The target is SLIT2 from Mytilus, in a sequence that may cover just one domain of the protein. The site is a face of strands and neighboring loops, where aromatic side chains lie among charged ones. The binder is a helical minibinder of 76 residues.

Target sequence: MTSIDKSAFDNLPHLKELSLFDNPMKSFQGNIFAPLDELEVLHISHDLLSTYPSESWFDFLNITKVFSYGGPSNGSFAEIFSVMTNLKYLHGENQIHILRNGTFHAFDKTPLRYLKIKSKLMTIEKDTFSPLRLLFSLVIPNARFLKLSNTLPALHVF

Starting binder sequence: MTRRELLKRLDALPDEVIEIKKRAPGLSQEAFREAMDAVIDAIFEVYERRMSEEEIEELLRSVEEAVRRIEEAARR

Predicted starting complex, target first:
């Protein structure tokens, strides 16, 4: 399946969790998530999500958790995240080796509290996490090439 | 409990652990951190693996026991 019909979700208004992980889709045919008024959890390829029509980004206002795979191909998370004003949890299984300033710019106004990065991460630049002002927990489970240190000033552990 | 009810309970635990620490500043930072790490790891794992109701119930019991232990320690 290379596309989903734009009416595919019209009869699922109470759906709270949707997974598109195993979809070979490369783009959306319009604002297919518009009927999903109660959608809170999304499992999706980052690069697929980034193709969603910008005029329809408010379709994601109720999202609290995103579980993404692949991307961000250009080194920063897509601007669609800037409208997810209820997003608290982000899991990224990504190909990122370096977290740079700008990686998280899209989250400047999101309430992201819990971040998990599952990558072969080698480097974290200073101030990379500065947009994530509410971040409480940062989990990097596969950091073989990263020396975890107490020099990550955006990490808060009570 | 349904899967939805189990997830709602699990999603509430991070705030509960934070409230315990706020009410009991003498609770050790190590005990607080261990409980928070357990809760946060469980939440990510449940959604990553899209666990069944039975798997979530088992994990939730384990995590709730850890929360109860810091509640008891906080009362001392």
């Amino acid at each position: 399946m290379t596309s989903i019909d734009k009416s595919a979700f019209d009869n699922l208004p109470h759906l709270k969790e949707l997974s598109l992980f195993d979809n070979p889709m490369k783009s959306f045919q319009g604002n297919i998530f518009a009927p999903l008024d109660e959608l809170e959890v999304l499992h999706i390829s980052h690069d697929l999500l980034s193709t969603y029509p910008s005029e329809s980004w408010f379709d994601f206002l109720n999202i609290t958790k995103v579980f993404s795979y692949g991307g961000p191909s250009n080194g920063s998370f897509a601007e669609i995240f800037s409208v997810m004003t209820n997003l608290k949890y982000l899991h990224g299984e990504n190909q990122i080796h370096i977290l740079r300033n700008g990686t998280f710019h899209a989250f400047d106004k999101t309430p992201l509290r819990y971040l998990k990065i599952k990558s072969k991460l080698m480097t974290i630049e200073k101030d990379t996490f500065s947009p994530l002002r509410l971040l409480f927990s940062l989990v990097i489970p596969n950091a073989r090439f990263l020396k975890l240190s107490n020099t990550l000033p955006a990490l808060h552990v009570f | 409990m349904t899967r939805r009810e189990l997830l709602k309970r699990l999603d509430a635990l991070p705030d509960e652990v934070i409230e315990i620490k706020k009410r009991a500043p003498g609770l050790s930072q190590e005990a607080f951190r261990e409980a928070m790490d357990a809760v946060i790891d469980a939440i990510f794992e449940v959604y990553e693996r899209r666990m069944s109701e039975e798997e979530i119930e088992e994990l939730l019991r384990s995590v709730e026991e850890a929360v109860r232990r810091i509640e008891e320690a906080a009362r001392r």

The target's strands supply the aromatic F67, Y89 and Y114, along with H43, H91 and the charged E17, K65 and K116. Its loops add K16, R113 and F136. The binder meets this surface with helix 1, helix 2 and the loop that follows helix 2.

All structures and effects here come from comparing computed models of the complex, and none is measured. Each design is built on and judged against the baseline, the best design up to that point. Substitutions are always in the binder.

## Design 1: three positions on helix 2

What does I43L+F44Y+E48Q do to the starting design?

It is predicted to impair binding severely, and the model can no longer place the binder reliably. In the baseline, I43 rests on the target's Y89, while F44 nestles among target residues including F67, Y89, H91 and Y114. Binder E48 forms a hydrogen bond with H91 and a salt bridge with K116. Tyrosine may force a hydroxyl into a crowded spot, leucine changes the branching and glutamine removes a charge, but their effects cannot be separated.

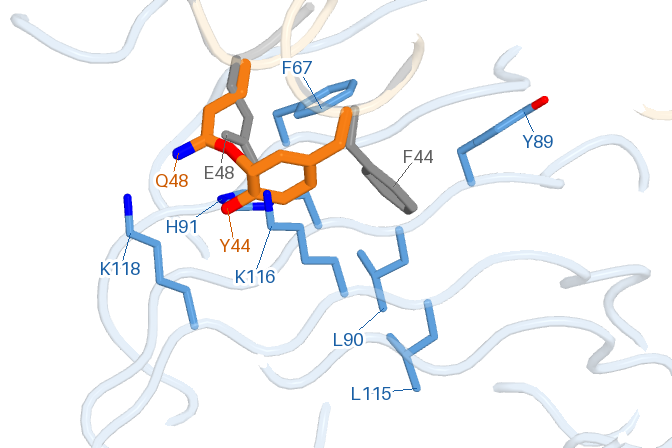
F44Y and E48Q are laid onto the earlier pose near target F67, Y89, H91 and K116, with old side chains gray, new ones orange and target residues blue. Only one of the repeated predictions is pictured each time, with dashes for its possible hydrogen bonds; the discussion ignores those that don't recur across predictions.

## Design 2: an amide at the edge

How does Q29N, early in helix 2, affect the interaction?

The modelled interaction gets much weaker, with no trustworthy bound arrangement. Q29 only grazes the target's V157 and F158, so its contacts do not explain so large an effect. Asparagine suits helices less well than glutamine, which might unsettle this part of the binder.

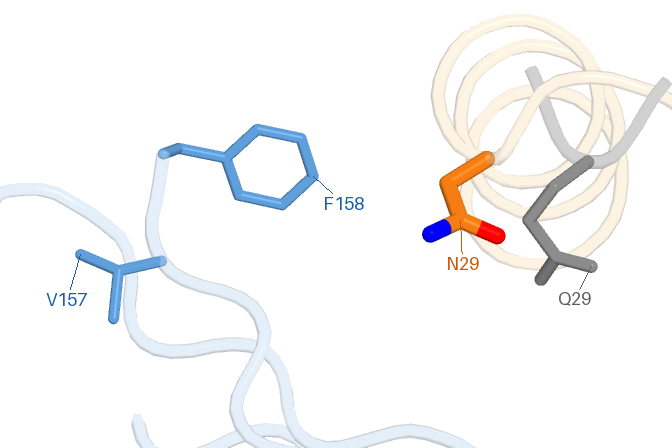
Q29N is shown beside target V157 and F158.

## Design 3: leucine at 48

What happens when E48L puts a nonpolar side chain on helix 2?

The substitution is predicted to be neutral, so the baseline stays. Leucine keeps the packing against target F67 and H91 but gives up the hydrogen bond to H91 and the salt bridge to K116. The binder's E45 now pairs with K116, which may make up for the loss.

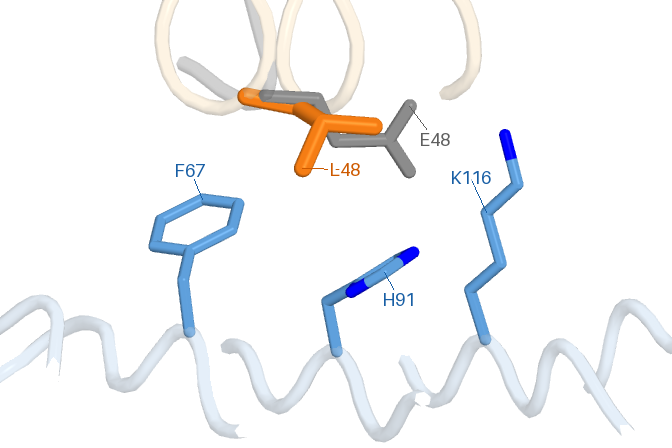
E48L is shown with target F67, H91 and K116.

## Design 4: tyrosine at 3

What is the effect of R3Y, near the start of helix 1?

It is predicted to be strongly deleterious. R3 forms a salt bridge with the target's E17, whereas the variant has no dependable docked position. Tyrosine cannot supply a positive charge, so a plausible reading is that this pair helps anchor helix 1.

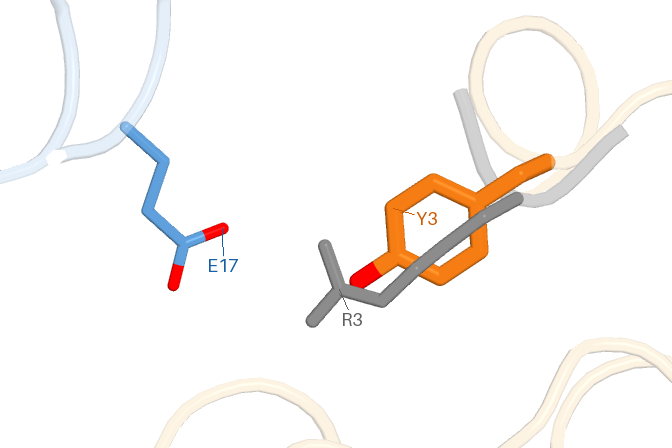
R3Y is shown next to target E17.

## Design 5: aspartate at 48

How does the binder fare with the shorter acid of E48D?

Predicted binding is essentially unchanged, and the substitution is not kept. Aspartate still lies against target F67 and H91 and still hydrogen bonds to H91, but it does not reach K116. Together with E48L, this suggests that the packing both variants preserve matters more than a salt bridge from this position.

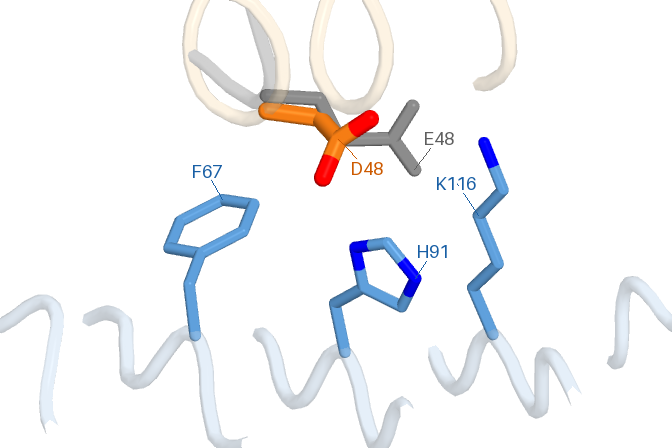
E48D is shown among target F67, H91 and K116.

## Design 6: asparagine at 40

What follows from I40N, in the middle of helix 2?

Predicted binding suffers badly, and the binder's placement becomes uncertain. I40 lies against the ring of the target's Y114. Asparagine brings a polar amide to that nonpolar contact, where it probably packs poorly and is costly to shield from water.

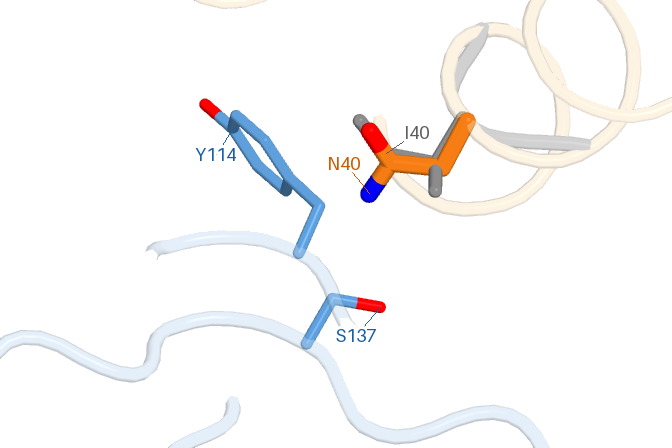
I40N is overlaid on the earlier pose near target Y114 and S137.

## Design 7: two helices and a loop

What does R3N+E48D+R50Y do?

The combination is predicted to impair binding greatly, leaving no reliable complex. It removes R3's charge from beside target E17 and replaces the loop residue R50, which hydrogen bonds to target S19 and leans on H43. Since E48D is tolerated alone, suspicion falls on the two arginine substitutions. Losing R3 fits the R3Y result, but R50's share is unknown.

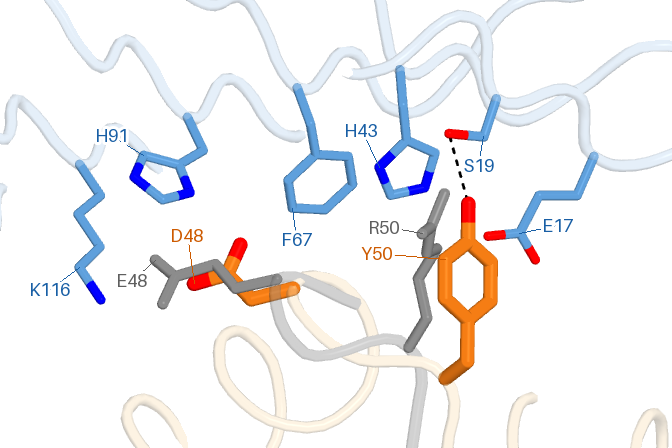
E48D and R50Y are shown with target E17, S19, H43, F67, H91 and K116.

## Design 8: helix 2 and its loop

How does M36L+I40A+R50P compare with the baseline?

The modelled interaction is far weaker, with no credible binding geometry. Before the change, M36 covers target F136, I40 covers Y114, and R50 meets S19 and H43. Leucine has less reach than methionine, alanine may leave a gap, and proline both constrains the loop and lacks arginine's hydrogen bond donors. Any or all could be responsible.

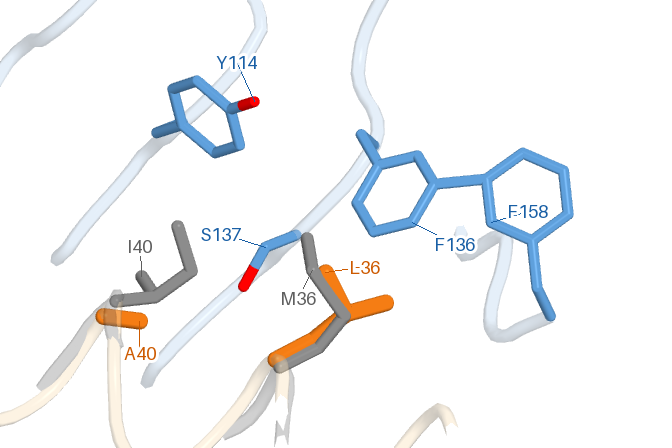
M36L and I40A are placed on the earlier pose near target Y114, F136, S137 and F158.

## Design 9: valine at 40

What comes of trimming one carbon with I40V?

This is predicted to improve binding, and the design becomes the baseline. Valine keeps the contact with target Y114 and also touches S137. A slightly smaller nonpolar side chain may let the helix settle more snugly. Asparagine is also compact, so its very different result suggests that nonpolar character matters here as well as size.

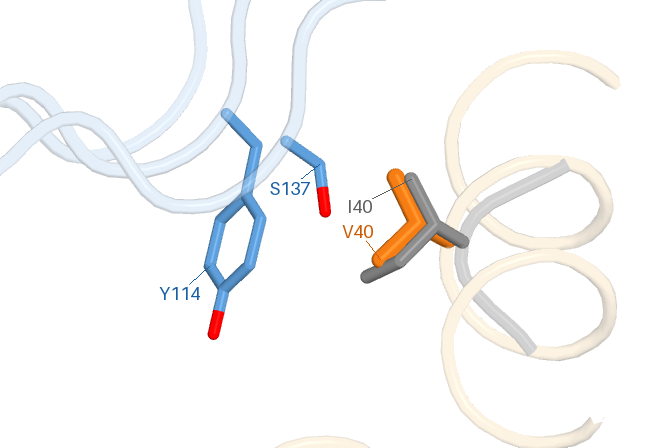
I40V is shown against target Y114 and S137.

## Design 10: charge at 4

With V40 in place, what does the charge reversal R4E in helix 1 do?

It has no clear effect on predicted binding and is left behind. R4 lies against the target's K16, and glutamate keeps that contact while adding a salt bridge. Opposite charges look like a better match, but water may compete for them enough to cancel the gain.

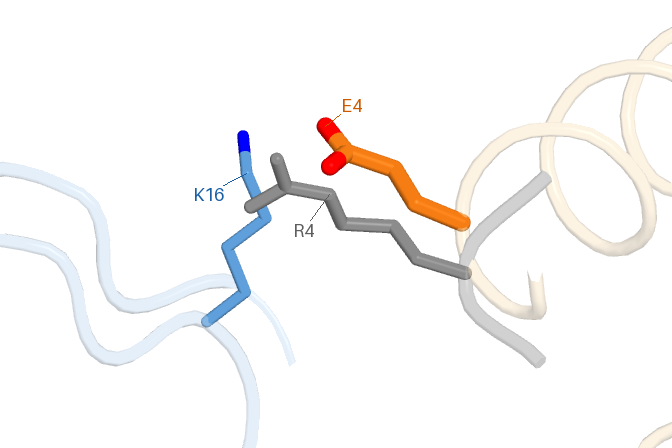
R4E is shown beside target K16.

## Design 11: alanine on helix 3

What is the result of L59A?

The modelled interaction gets stronger, and A59 joins V40 in the baseline. Neither leucine nor alanine at this position makes lasting contact with the target. Elsewhere, the binder's R50 gains packing against target S19. The smaller side chain may shift how the helices and loop sit, though the contacts do not establish a cause.

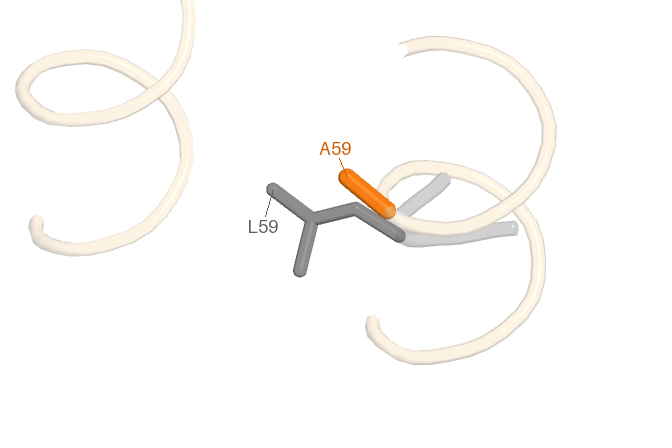
L59A is shown with no target residue near enough to draw.

## Design 12: one change on each helix

How does I18E+A38R+I56V perform?

The set is predicted to be beneficial, and all three substitutions are carried forward. On helix 1, I18 packs against target F136 and F158 in the preceding baseline, while E18 instead forms a salt bridge with R113 in a target loop. Positions 38 on helix 2 and 56 on helix 3 have no persistent target contact before or after. The new charge pair is an appealing explanation, but no design tests it alone.

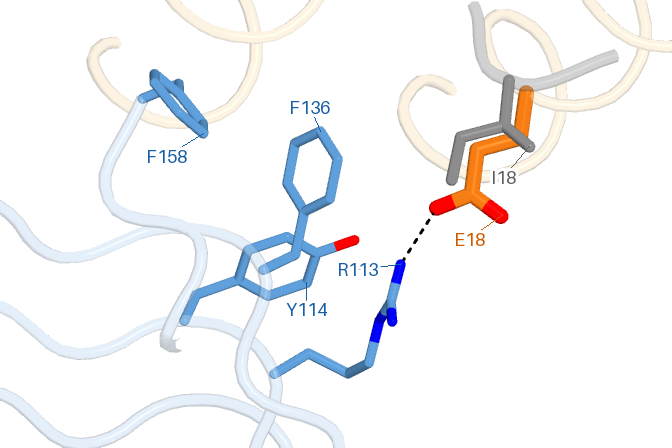
I18E is shown with target R113, Y114, F136 and F158.

## Design 13: position 4 in a new setting

What does R4E do on this updated baseline?

Once more it is predicted to be neutral, and R4 stays. Glutamate again adds a salt bridge to the existing contact with target K16. The same result in two backgrounds suggests that the sign of the charge here matters little.

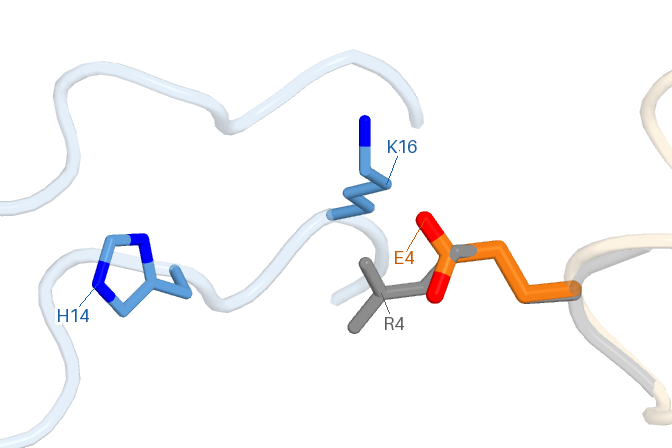
R4E is shown near target H14 and K16.

## Design 14: position 48 in a new setting

How does E48L fare on the same baseline?

The modelled interaction stays about as strong, so E48 is retained. Leucine holds on to target F67 and H91 and loses K116, while the binder's Y47 loses its contact with target E17. This baseline already has a salt bridge from binder E45 to K116, which may cushion the change.

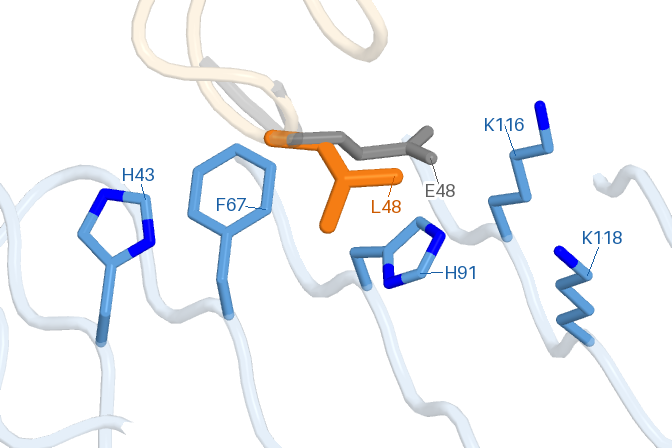
E48L is shown with target H43, F67, H91, K116 and K118.

## Design 15: alanine in the loop

What happens with M51A, in the loop after helix 2?

Predicted binding hardly moves, and the baseline stands. Unlike its neighbor R50, position 51 has no regular contact with the target, as either methionine or alanine. Its long side chain appears dispensable for the interface.

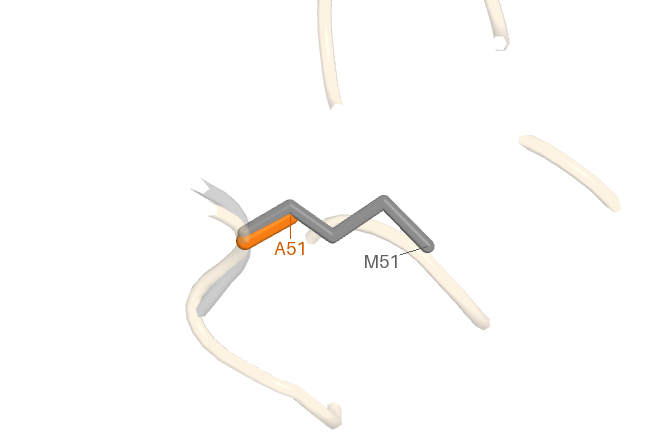
M51A is shown without target residues, as none lies close enough.

## Design 16: rearranging charges

What is the combined effect of R4E+D41E+E48L?

Together they are predicted to be neutral, and none is adopted. E4 pairs with target K16, and L48 keeps F67 and H91 while releasing K116. On helix 2, D41 merely brushes target V139, but the longer E41 reaches K116 to form a salt bridge. That lysine can apparently take a partner from several positions along the helix, with no net gain here.

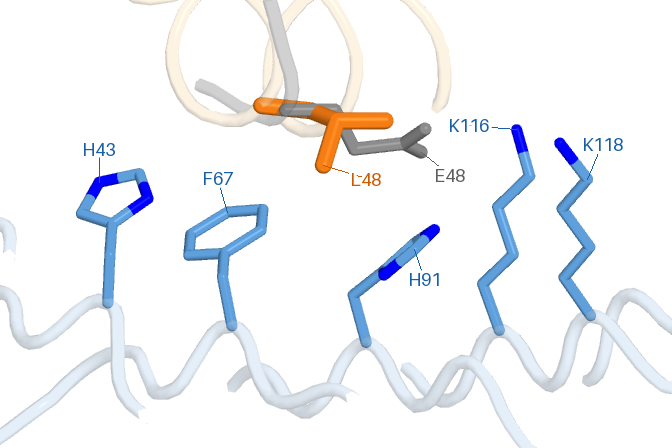
E48L is shown near target H43, F67, H91, K116 and K118.

## Design 17: valine at 45

What does E45V on helix 2 do?

It leaves the modelled interaction about the same, so the baseline is unchanged. E45 forms a salt bridge with target K116, which valine only skims. The binder's E48 remains available to that lysine, so the two glutamates may stand in for one another.

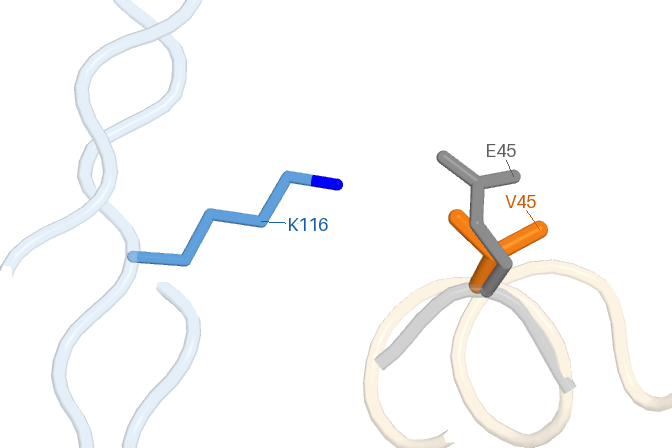
E45V is shown next to target K116.

## What the predictions favor

The best design overall is design 12, which carries I18E+A38R+I40V+I56V+L59A. It is predicted to bind far better than the starting design, and its interface is modelled with confidence.

Final binder sequence: MTRRELLKRLDALPDEVEEIKKRAPGLSQEAFREAMDRVVDAIFEVYERRMSEEEVEEALRSVEEAVRRIEEAARR

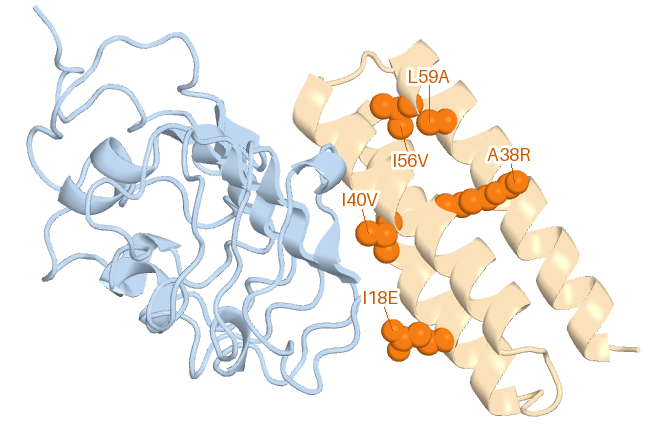
The final complex is shown with the target pale blue, the binder pale orange and the side chains that differ from the start as orange spheres.

The predictions favor a nonpolar face on binder helix 2 laid across the target's aromatic residues. F32 and M36 cover target F136, V40 meets Y114, and I43 meets Y89. F44 sits at the center among F67, Y89, H91 and Y114, while Y47 lies over V41, K65 and F67. Position 40 has the most direct evidence, favoring a compact nonpolar side chain, with valine ahead of isoleucine. The case for the others rests on contacts or combined substitutions.

Around this face, the models favor complementary polar partners: binder R3 for target E17, D11 for K65, E18 for R113, and R50 for S19 and H43. Of these, only R3 is tested alone. Position 48 accepts glutamate, aspartate or leucine, all of which pack against F67 and H91. Extra salt bridges to target K16 or K116 bring no evident gain, whereas alanine at 59, away from the interface, is predicted to help.

The predictions argue against losing the positive charge at binder position 3 and against asparagine at 29 or 40. Changes to M36, I43, F44 and R50 call for caution, since each appears only in combinations predicted to bind much more weakly.